How can a small protein grip a surface where charged groups sit among greasy ones? Burying a charge costs water, while leaving a nonpolar patch uncovered wastes an opportunity. Our target, a DUF1330 domain-containing protein from Roseobacteraceae, poses this problem across a site made of helices, a strand and a terminal loop.

Target: MVFRVTVHLWQTPGAARAFRQFEDQAMEIMRGYGAEITVEVPEGAEVPDEIHHLTFPSPAEFTAYRLDHRLQDLAPLREQGVQKTALFWPDGPPEA

Starting minibinder: QSILDILKILKPFIGDEDAAAQAKKAKEDIDKKFGGALSLFELLVLIDYFEYIYQKNKGDKDKALAELEKNPDKAKEIVEKARKKQ

Here is the predicted structure of the unmutated complex.
Amino acid sequence: MVFRVTVHLWQTPGAARAFRQFEDQAMEIMRGYGAEITVEVPEGAEVPDEIHHLTFPSPAEFTAYRLDHRLQDLAPLREQGVQKTALFWPDGPPEA
Amino acid sequence: QSILDILKILKPFIGDEDAAAQAKKAKEDIDKKFGGALSLFELLVLIDYFEYIYQKNKGDKDKALAELEKNPDKAKEIVEKARKKQ
Repeated sequence: MVFRVTVHLWQTPGAARAFRQFEDQAMEIMRGYGAEITVEVPEGAEVPDEIHHLTFPSPAEFTAYRLDHRLQDLAPLREQGVQKTALFWPDGPPEA
Repeated sequence: QSILDILKILKPFIGDEDAAAQAKKAKEDIDKKFGGALSLFELLVLIDYFEYIYQKNKGDKDKALAELEKNPDKAKEIVEKARKKQ
């Protein structure tokens, strides 16, 4: 079946350009691993800046994506633009 | 094999913002003790599972570790499954 993961993302204050640059490039890389992505922009107090609903063909593609060298090369941009992330597994514990 | 010792090494890295970077750091510590028992891929899968249990235990690392230690066969199964995928 498919593997679902939900990411809550908080932008570094004042770093909207870096945040967008990192996320757009990261999303392109993860699509190369078969990911489908739905972006939600919630409104309100105490909510993330974005919520990404990810579907991969399996957990292995998600894990391989996170170890991809192109994503690792984006680490300085991520550090500049992304304040915090949180991962959630709607279908239960992540297994390979 | 000391899956329990590996889980103890992982505890200080759980809850960090960059799980892939923390997996690299944890792997250095594990390799010193156990000589390359887990690949980076296997370790990241195990970290994600630990993170899930950490969230289930409301962000309490000690309770999460205790839960994992009660069922070490599950952690072994996760590593073995990841090993077959990579």

Every structure and binding change here is a computed prediction, not an experimental observation. Each mutant is built on the best design so far, the template, and compared with it.

## Mutant 1

Binder E17, in a loop, hydrogen-bonds with target R78 and T85 and rests against K84. Binder L40 touches target L67. If we make E17M/L40I, does binding suffer?

Result: Yes, it is predicted to suffer greatly. Neither new residue keeps a steady contact, and binder F41, L44 and V45 each lose one. Methionine lacks glutamate's hydrogen-bonding ability and isoleucine branches closer to the backbone than leucine, so either could be responsible.

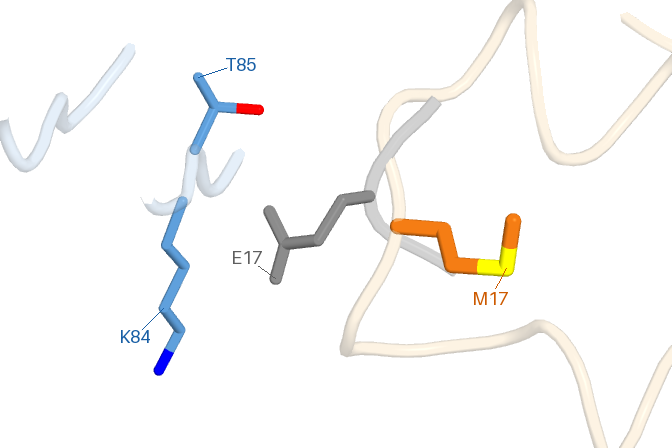
E17M near target K84 and T85, with the old side chain gray, the new one orange and target residues blue. Dashes in these pictures mark polar contacts in a single prediction; the description keeps to bonds found in a majority of the models.

## Mutant 2

Binder E17 still links to target R78, K84 and T85, binder V45 touches target T63 and A96, and binder E28 has no steady partner. How is binding affected by E17G/E28K/V45M?

Result: Negatively, in the prediction. G17 keeps only a backbone hydrogen bond to target T85, M45 retains valine's partners, and K28 stays free. Contacts elsewhere shift both ways. Weaker anchoring of the loop may explain the decline.

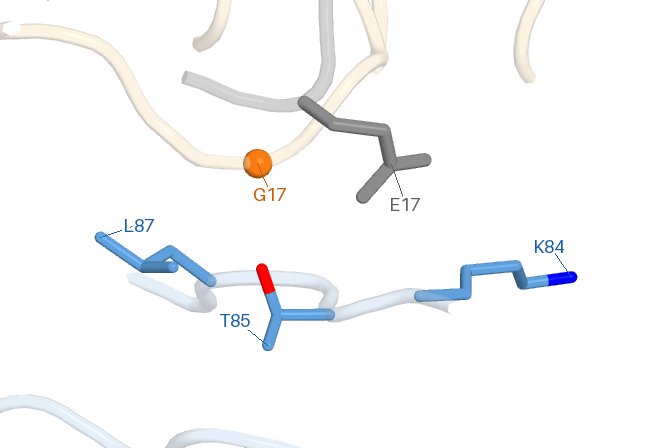
E17G near target K84, T85 and L87.

## Mutant 3

On the binder's third helix, L44 lies against target T63, R66 and L67, while D48 forms a salt bridge with R66 and touches W89 and P94. Taking in the loop glutamate too, say whether E17D/L44I/D48W raises binding.

Result: It doesn't; predicted binding falls sharply, and no reliable bound arrangement emerges. Tryptophan replaces a small charge partner with a bulky ring, a plausible cause, though the other mutations may contribute.

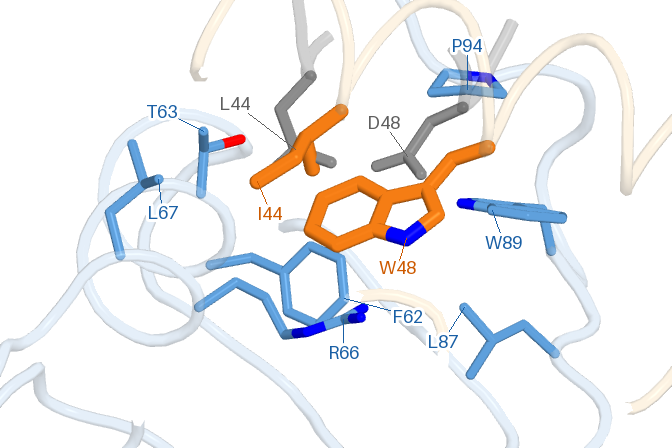
D48W and L44I near target T63, R66, L67, W89 and P94.

## Mutant 4

Along that helix, F41 touches target A60, T63 and L67, and V45 touches T63 and A96. Binder Y49 meets target P93, and Y52 covers W89, G92, P93 and P94. Were the binder to carry F41K/V45L/Y49R/Y52W, how would it fare?

Result: Likely better than the template. K41 keeps target T63 and L67, L45 reaches P94, E95 and A96, and W52 covers W89, G92 and P93. R49 keeps P93 and bridges to E95, although binder K81 loses its own bridge there. The group probably fits the target's terminal loop better, but no member can be singled out. All four mutations enter the template.

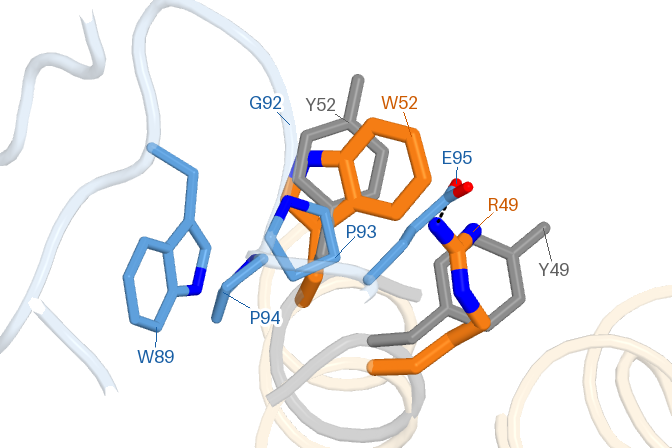
Y52W and Y49R near target W89, G92, P93, P94 and E95.

## Mutant 5

In this template, binder D18 pairs with target R78, L44 touches R66 and L67, L45 meets the terminal loop, and Q55 hydrogen-bonds to the backbone of target L87. If we make D18E/L44A/L45I/Q55D, does binding suffer?

Result: Yes, severely in the model, which cannot place the binder with confidence. Alanine offers less nonpolar surface, and aspartate cannot donate a hydrogen bond as glutamine can. Both may matter.

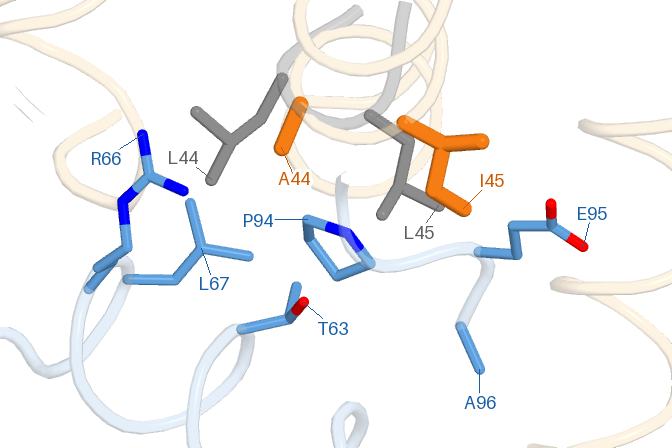
L45I and L44A, laid onto the template's pose, near target R66, L67, P94, E95 and A96.

## Mutant 6

Binder D18 and R49 form salt bridges with target R78 and E95, respectively, and Q55 binds the backbone of target L87. How is binding affected by D18S/R49V/Q55F?

Result: Very negatively, by prediction, with no dependable pose. The mutations remove both charges and a hydrogen-bonding amide, so lost polar pairing is a reasonable inference.

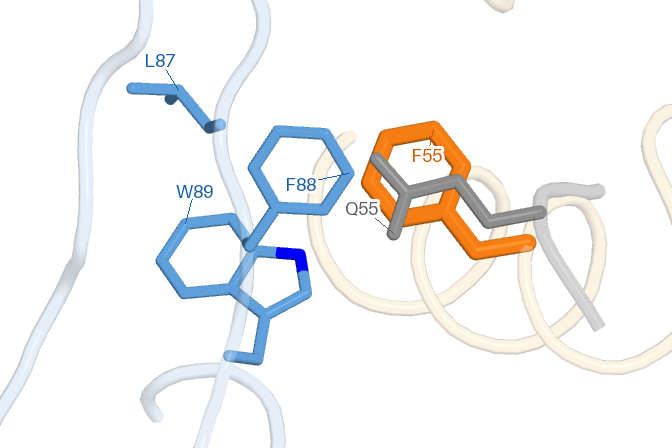
Q55F, laid onto the template's pose, near target L87, F88 and W89.

## Mutant 7

Binder A20 grazes target R66, binder K41 rests on target T63 and L67, and binder K85 brushes target A96. Say whether A20M/K41Q/K85E raises binding.

Result: It doesn't; predicted binding is about flat. M20 reaches target R66 and L67, Q41 keeps lysine's partners, and E85 remains marginal. Meanwhile binder L44 loses target L67 and L45 loses E95, so gains and losses may cancel. We keep the template.

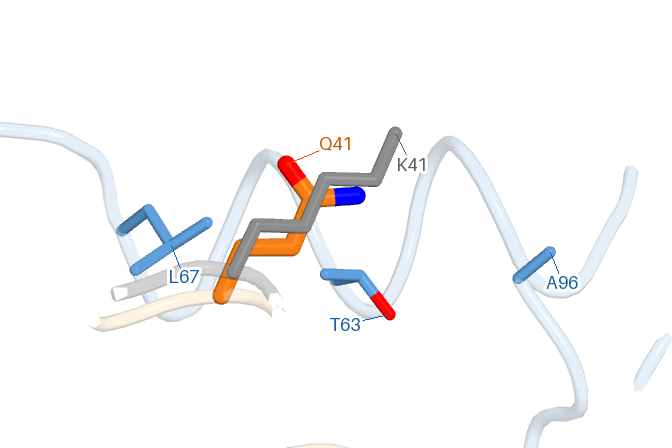
K41Q near target T63, L67 and A96.

## Mutant 8

Binder A19 only skims target R66, Q55 hydrogen-bonds to target L87, and K74 forms a salt bridge with target E95. Were the binder to carry A19S/Q55D/K74M, how would it fare?

Result: Likely far worse than the template. S19 and M74 have no steady partner, and D55 merely grazes target L87. Binder I78 also leaves target E95. Binder K81 regains its bridge and K85 settles on target A96, but these apparently cannot offset the lost polar links.

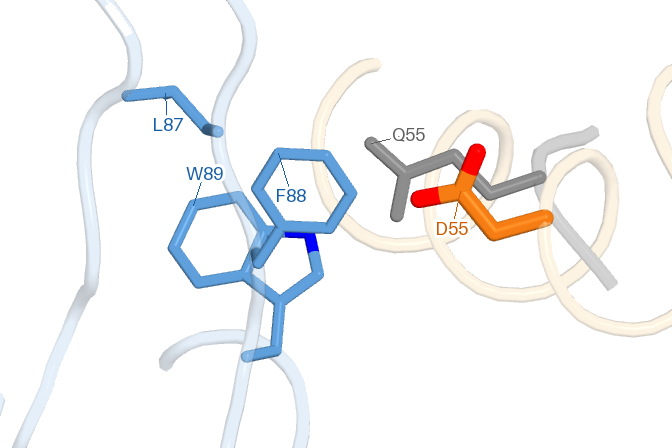
Q55D near target L87, F88 and W89.

## Mutant 9

Binder D18 and D48 pair with target R78 and R66, while binder L45 and I78 both touch target E95 in the terminal loop. If we make D18P/L45F/D48S/I78K, does binding suffer?

Result: Yes, a steep loss is predicted, and the binder's placement becomes uncertain. Both target arginines lose an acidic partner, and phenylalanine may crowd the loop.

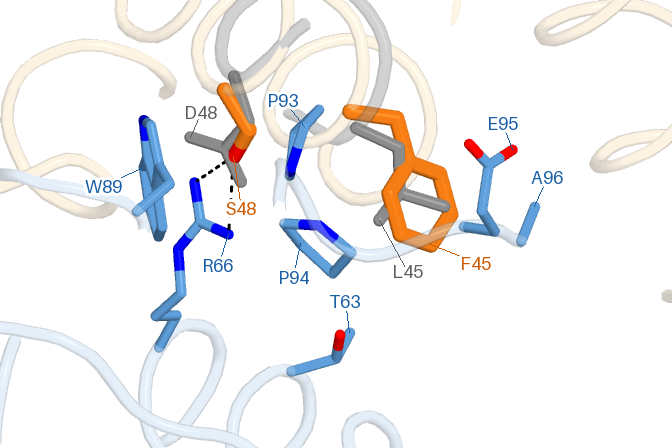
D48S and L45F near target R66, W89, P94, E95 and A96.

## Mutant 10

Again binder D18 and D48 hold target R78 and R66, and L45 lies along target P94, E95 and A96. How is binding affected by D18L/L45E/D48E?

Result: The computed effect is strongly negative, and the binder shifts. L18 finds target F22, L71, A75 and R78, but E45 has no steady contact, E48 hydrogen-bonds to target T63 instead of R66, and R49 loses the terminal loop. An acid at 45 may be repelled by target E95. Notice that keeping the charge at 48 does not guarantee the bridge.

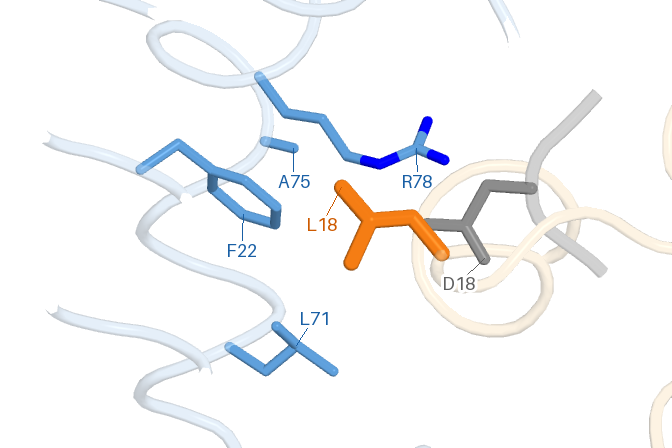
D18L near target F22, L71, A75 and R78.

## Mutant 11

Binder L40 and L44 cover target L67, D48 pairs with target R66, and W52 covers target W89, G92 and P93. Say whether L40G/L44H/D48E/W52L raises binding.

Result: It doesn't; the model predicts a large drop and settles on no convincing complex. Nonpolar contact probably thins at both ends of the helix, which glycine may also destabilize.

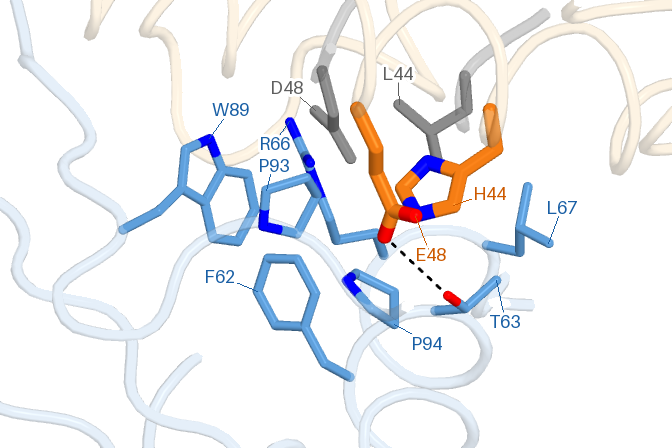
D48E and L44H near target T63, R66, L67, W89 and P94.

## Mutant 12

Binder K41 touches target T63 and L67, D48 bridges to R66, and L45 and W52 meet the terminal loop. Were the binder to carry K41N/L45D/D48F/W52I, how would it fare?

Result: Likely much worse, and in a shifted pose. N41 and D45 have no steady partners. F48 touches target F3, W89 and P94, and I52 keeps W89 and P93, but binder L40 and L44 lose target L67 and R66, respectively. The added ring seems a poor exchange for the bridge and packing lost.

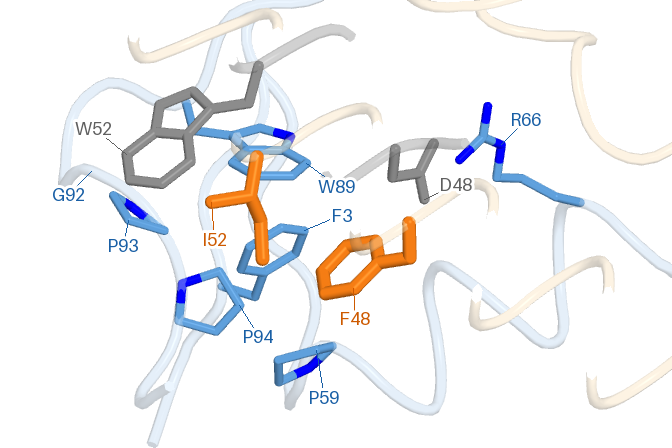
D48F and W52I near target F3, R66, W89, P93 and P94.

## Mutant 13

Binder A20, L44 and D48 all approach target R66, and R49 pairs with target E95. If we make A20G/L44V/D48N/R49K, does binding suffer?

Result: Yes, heavily by prediction, leaving no trustworthy pose. These mutations look mild, yet together they trim the packing around target R66 and neutralize its partner, which may be enough.

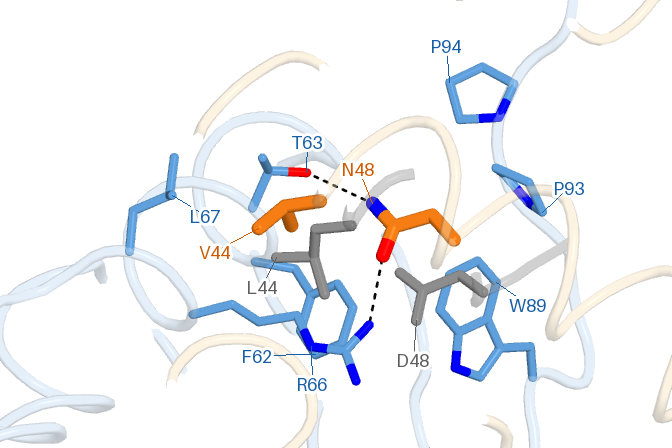
D48N and L44V near target T63, R66, L67, W89 and P94.

## Mutant 14

Binder K41 touches target T63 and L67, D48 pairs with R66, and binder K74 and I78 contact target E95. How is binding affected by K41L/D48Y/K74R/I78F?

Result: Predicted binding is far weaker, and the model finds no secure placement. Every replacement of D48 so far accompanies a large loss, which points to aspartate's short reach and charge, although it never changes alone.

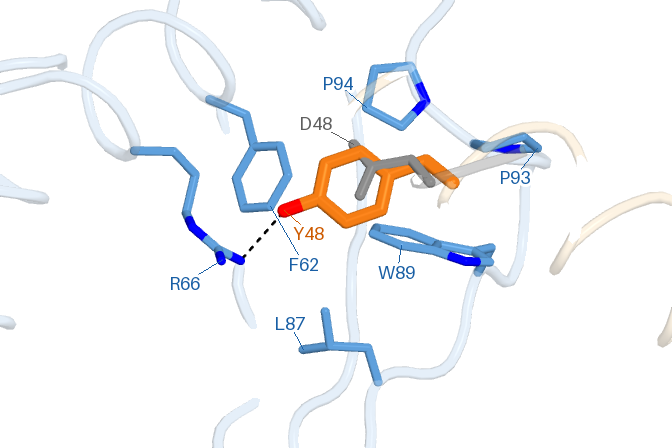
D48Y near target F62, R66, W89 and P94.

## Mutant 15

Binder A20 and K85 make only glancing contact with target R66 and A96, respectively. Say whether A20V/K85S raises binding.

Result: It does, in the prediction. V20 now rests against target R66, while S85 has no steady contact. Valine may fill a small gap beside the arginine, but added contact cannot be the whole rule, since M20 also reaches it in a mutant with no net gain. Both mutations join the template.

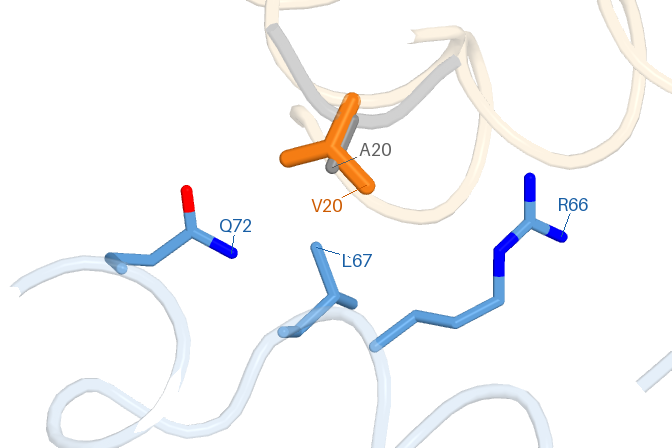
A20V near target R66, L67 and Q72.

## Mutant 16

Binder Q1 at the chain's start, L4 in the first helix and I47 in the third have no steady target contacts. Were the binder to carry Q1S/L4I/I47Y, how would it fare?

Result: Likely better than the template. None of the new residues steadily touches the target either, so contacts do not explain the gain. An effect on the binder's own fold is possible. All three are kept.

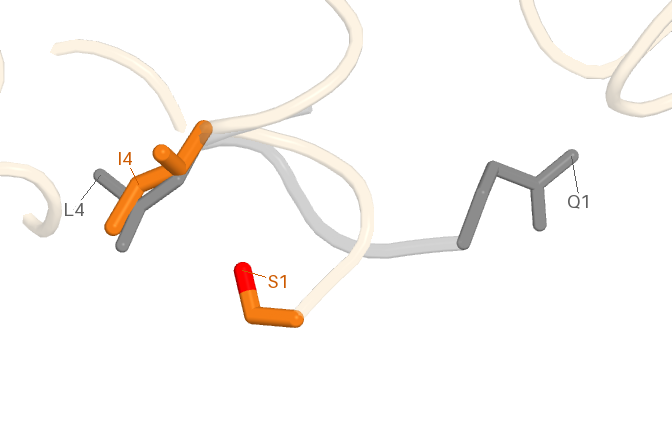
Q1S and L4I, with the old binder laid onto the new pose and no target residue close enough to draw.

## What the target asks of a binder

Mutant 16 is the best design overall, with a confidently modelled interface and predicted binding far better than the start. It carries Q1S/L4I/A20V/F41K/V45L/I47Y/Y49R/Y52W/K85S.

Final binder: SSIIDILKILKPFIGDEDAVAQAKKAKEDIDKKFGGALSLKELLLLYDRFEWIYQKNKGDKDKALAELEKNPDKAKEIVEKARKSQ

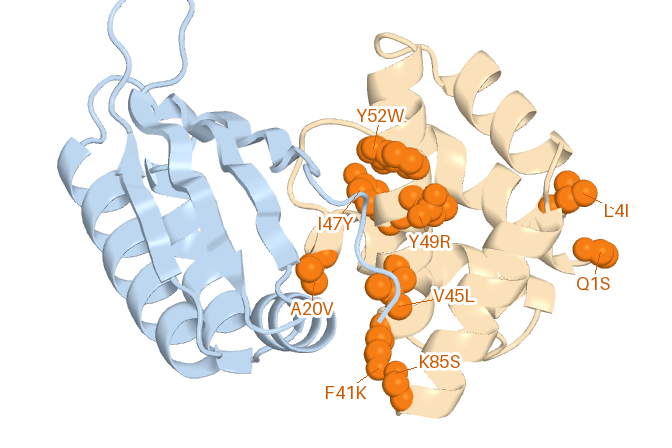
The final complex, with the target pale blue, the binder pale orange and side chains that differ from the start as orange spheres.

The predictions favor a binder whose third helix carries the interface. They favor leucines at 40 and 44 against target L67, leucine at 45 along the terminal loop, and a broad aromatic at 52 over target W89, G92 and P93. Aspartate at 48 pairs with target R66, and glutamine at 55 hydrogen-bonds to the backbone of target L87.

Around that helix, the favored design meets target E95 with positive side chains at binder 49, 74 and 81. Binder D18 touches target R78, V20 rests on R66, and K24 hydrogen-bonds to Q72. Binder positions 41 and 85 appear more tolerant.

The predictions argue against replacing D48, even with glutamate or asparagine, against acids at 45 or 55, and against shrinking or reshaping the leucines at 40 and 44. Because the mutations always come in groups, each of these preferences remains an inference.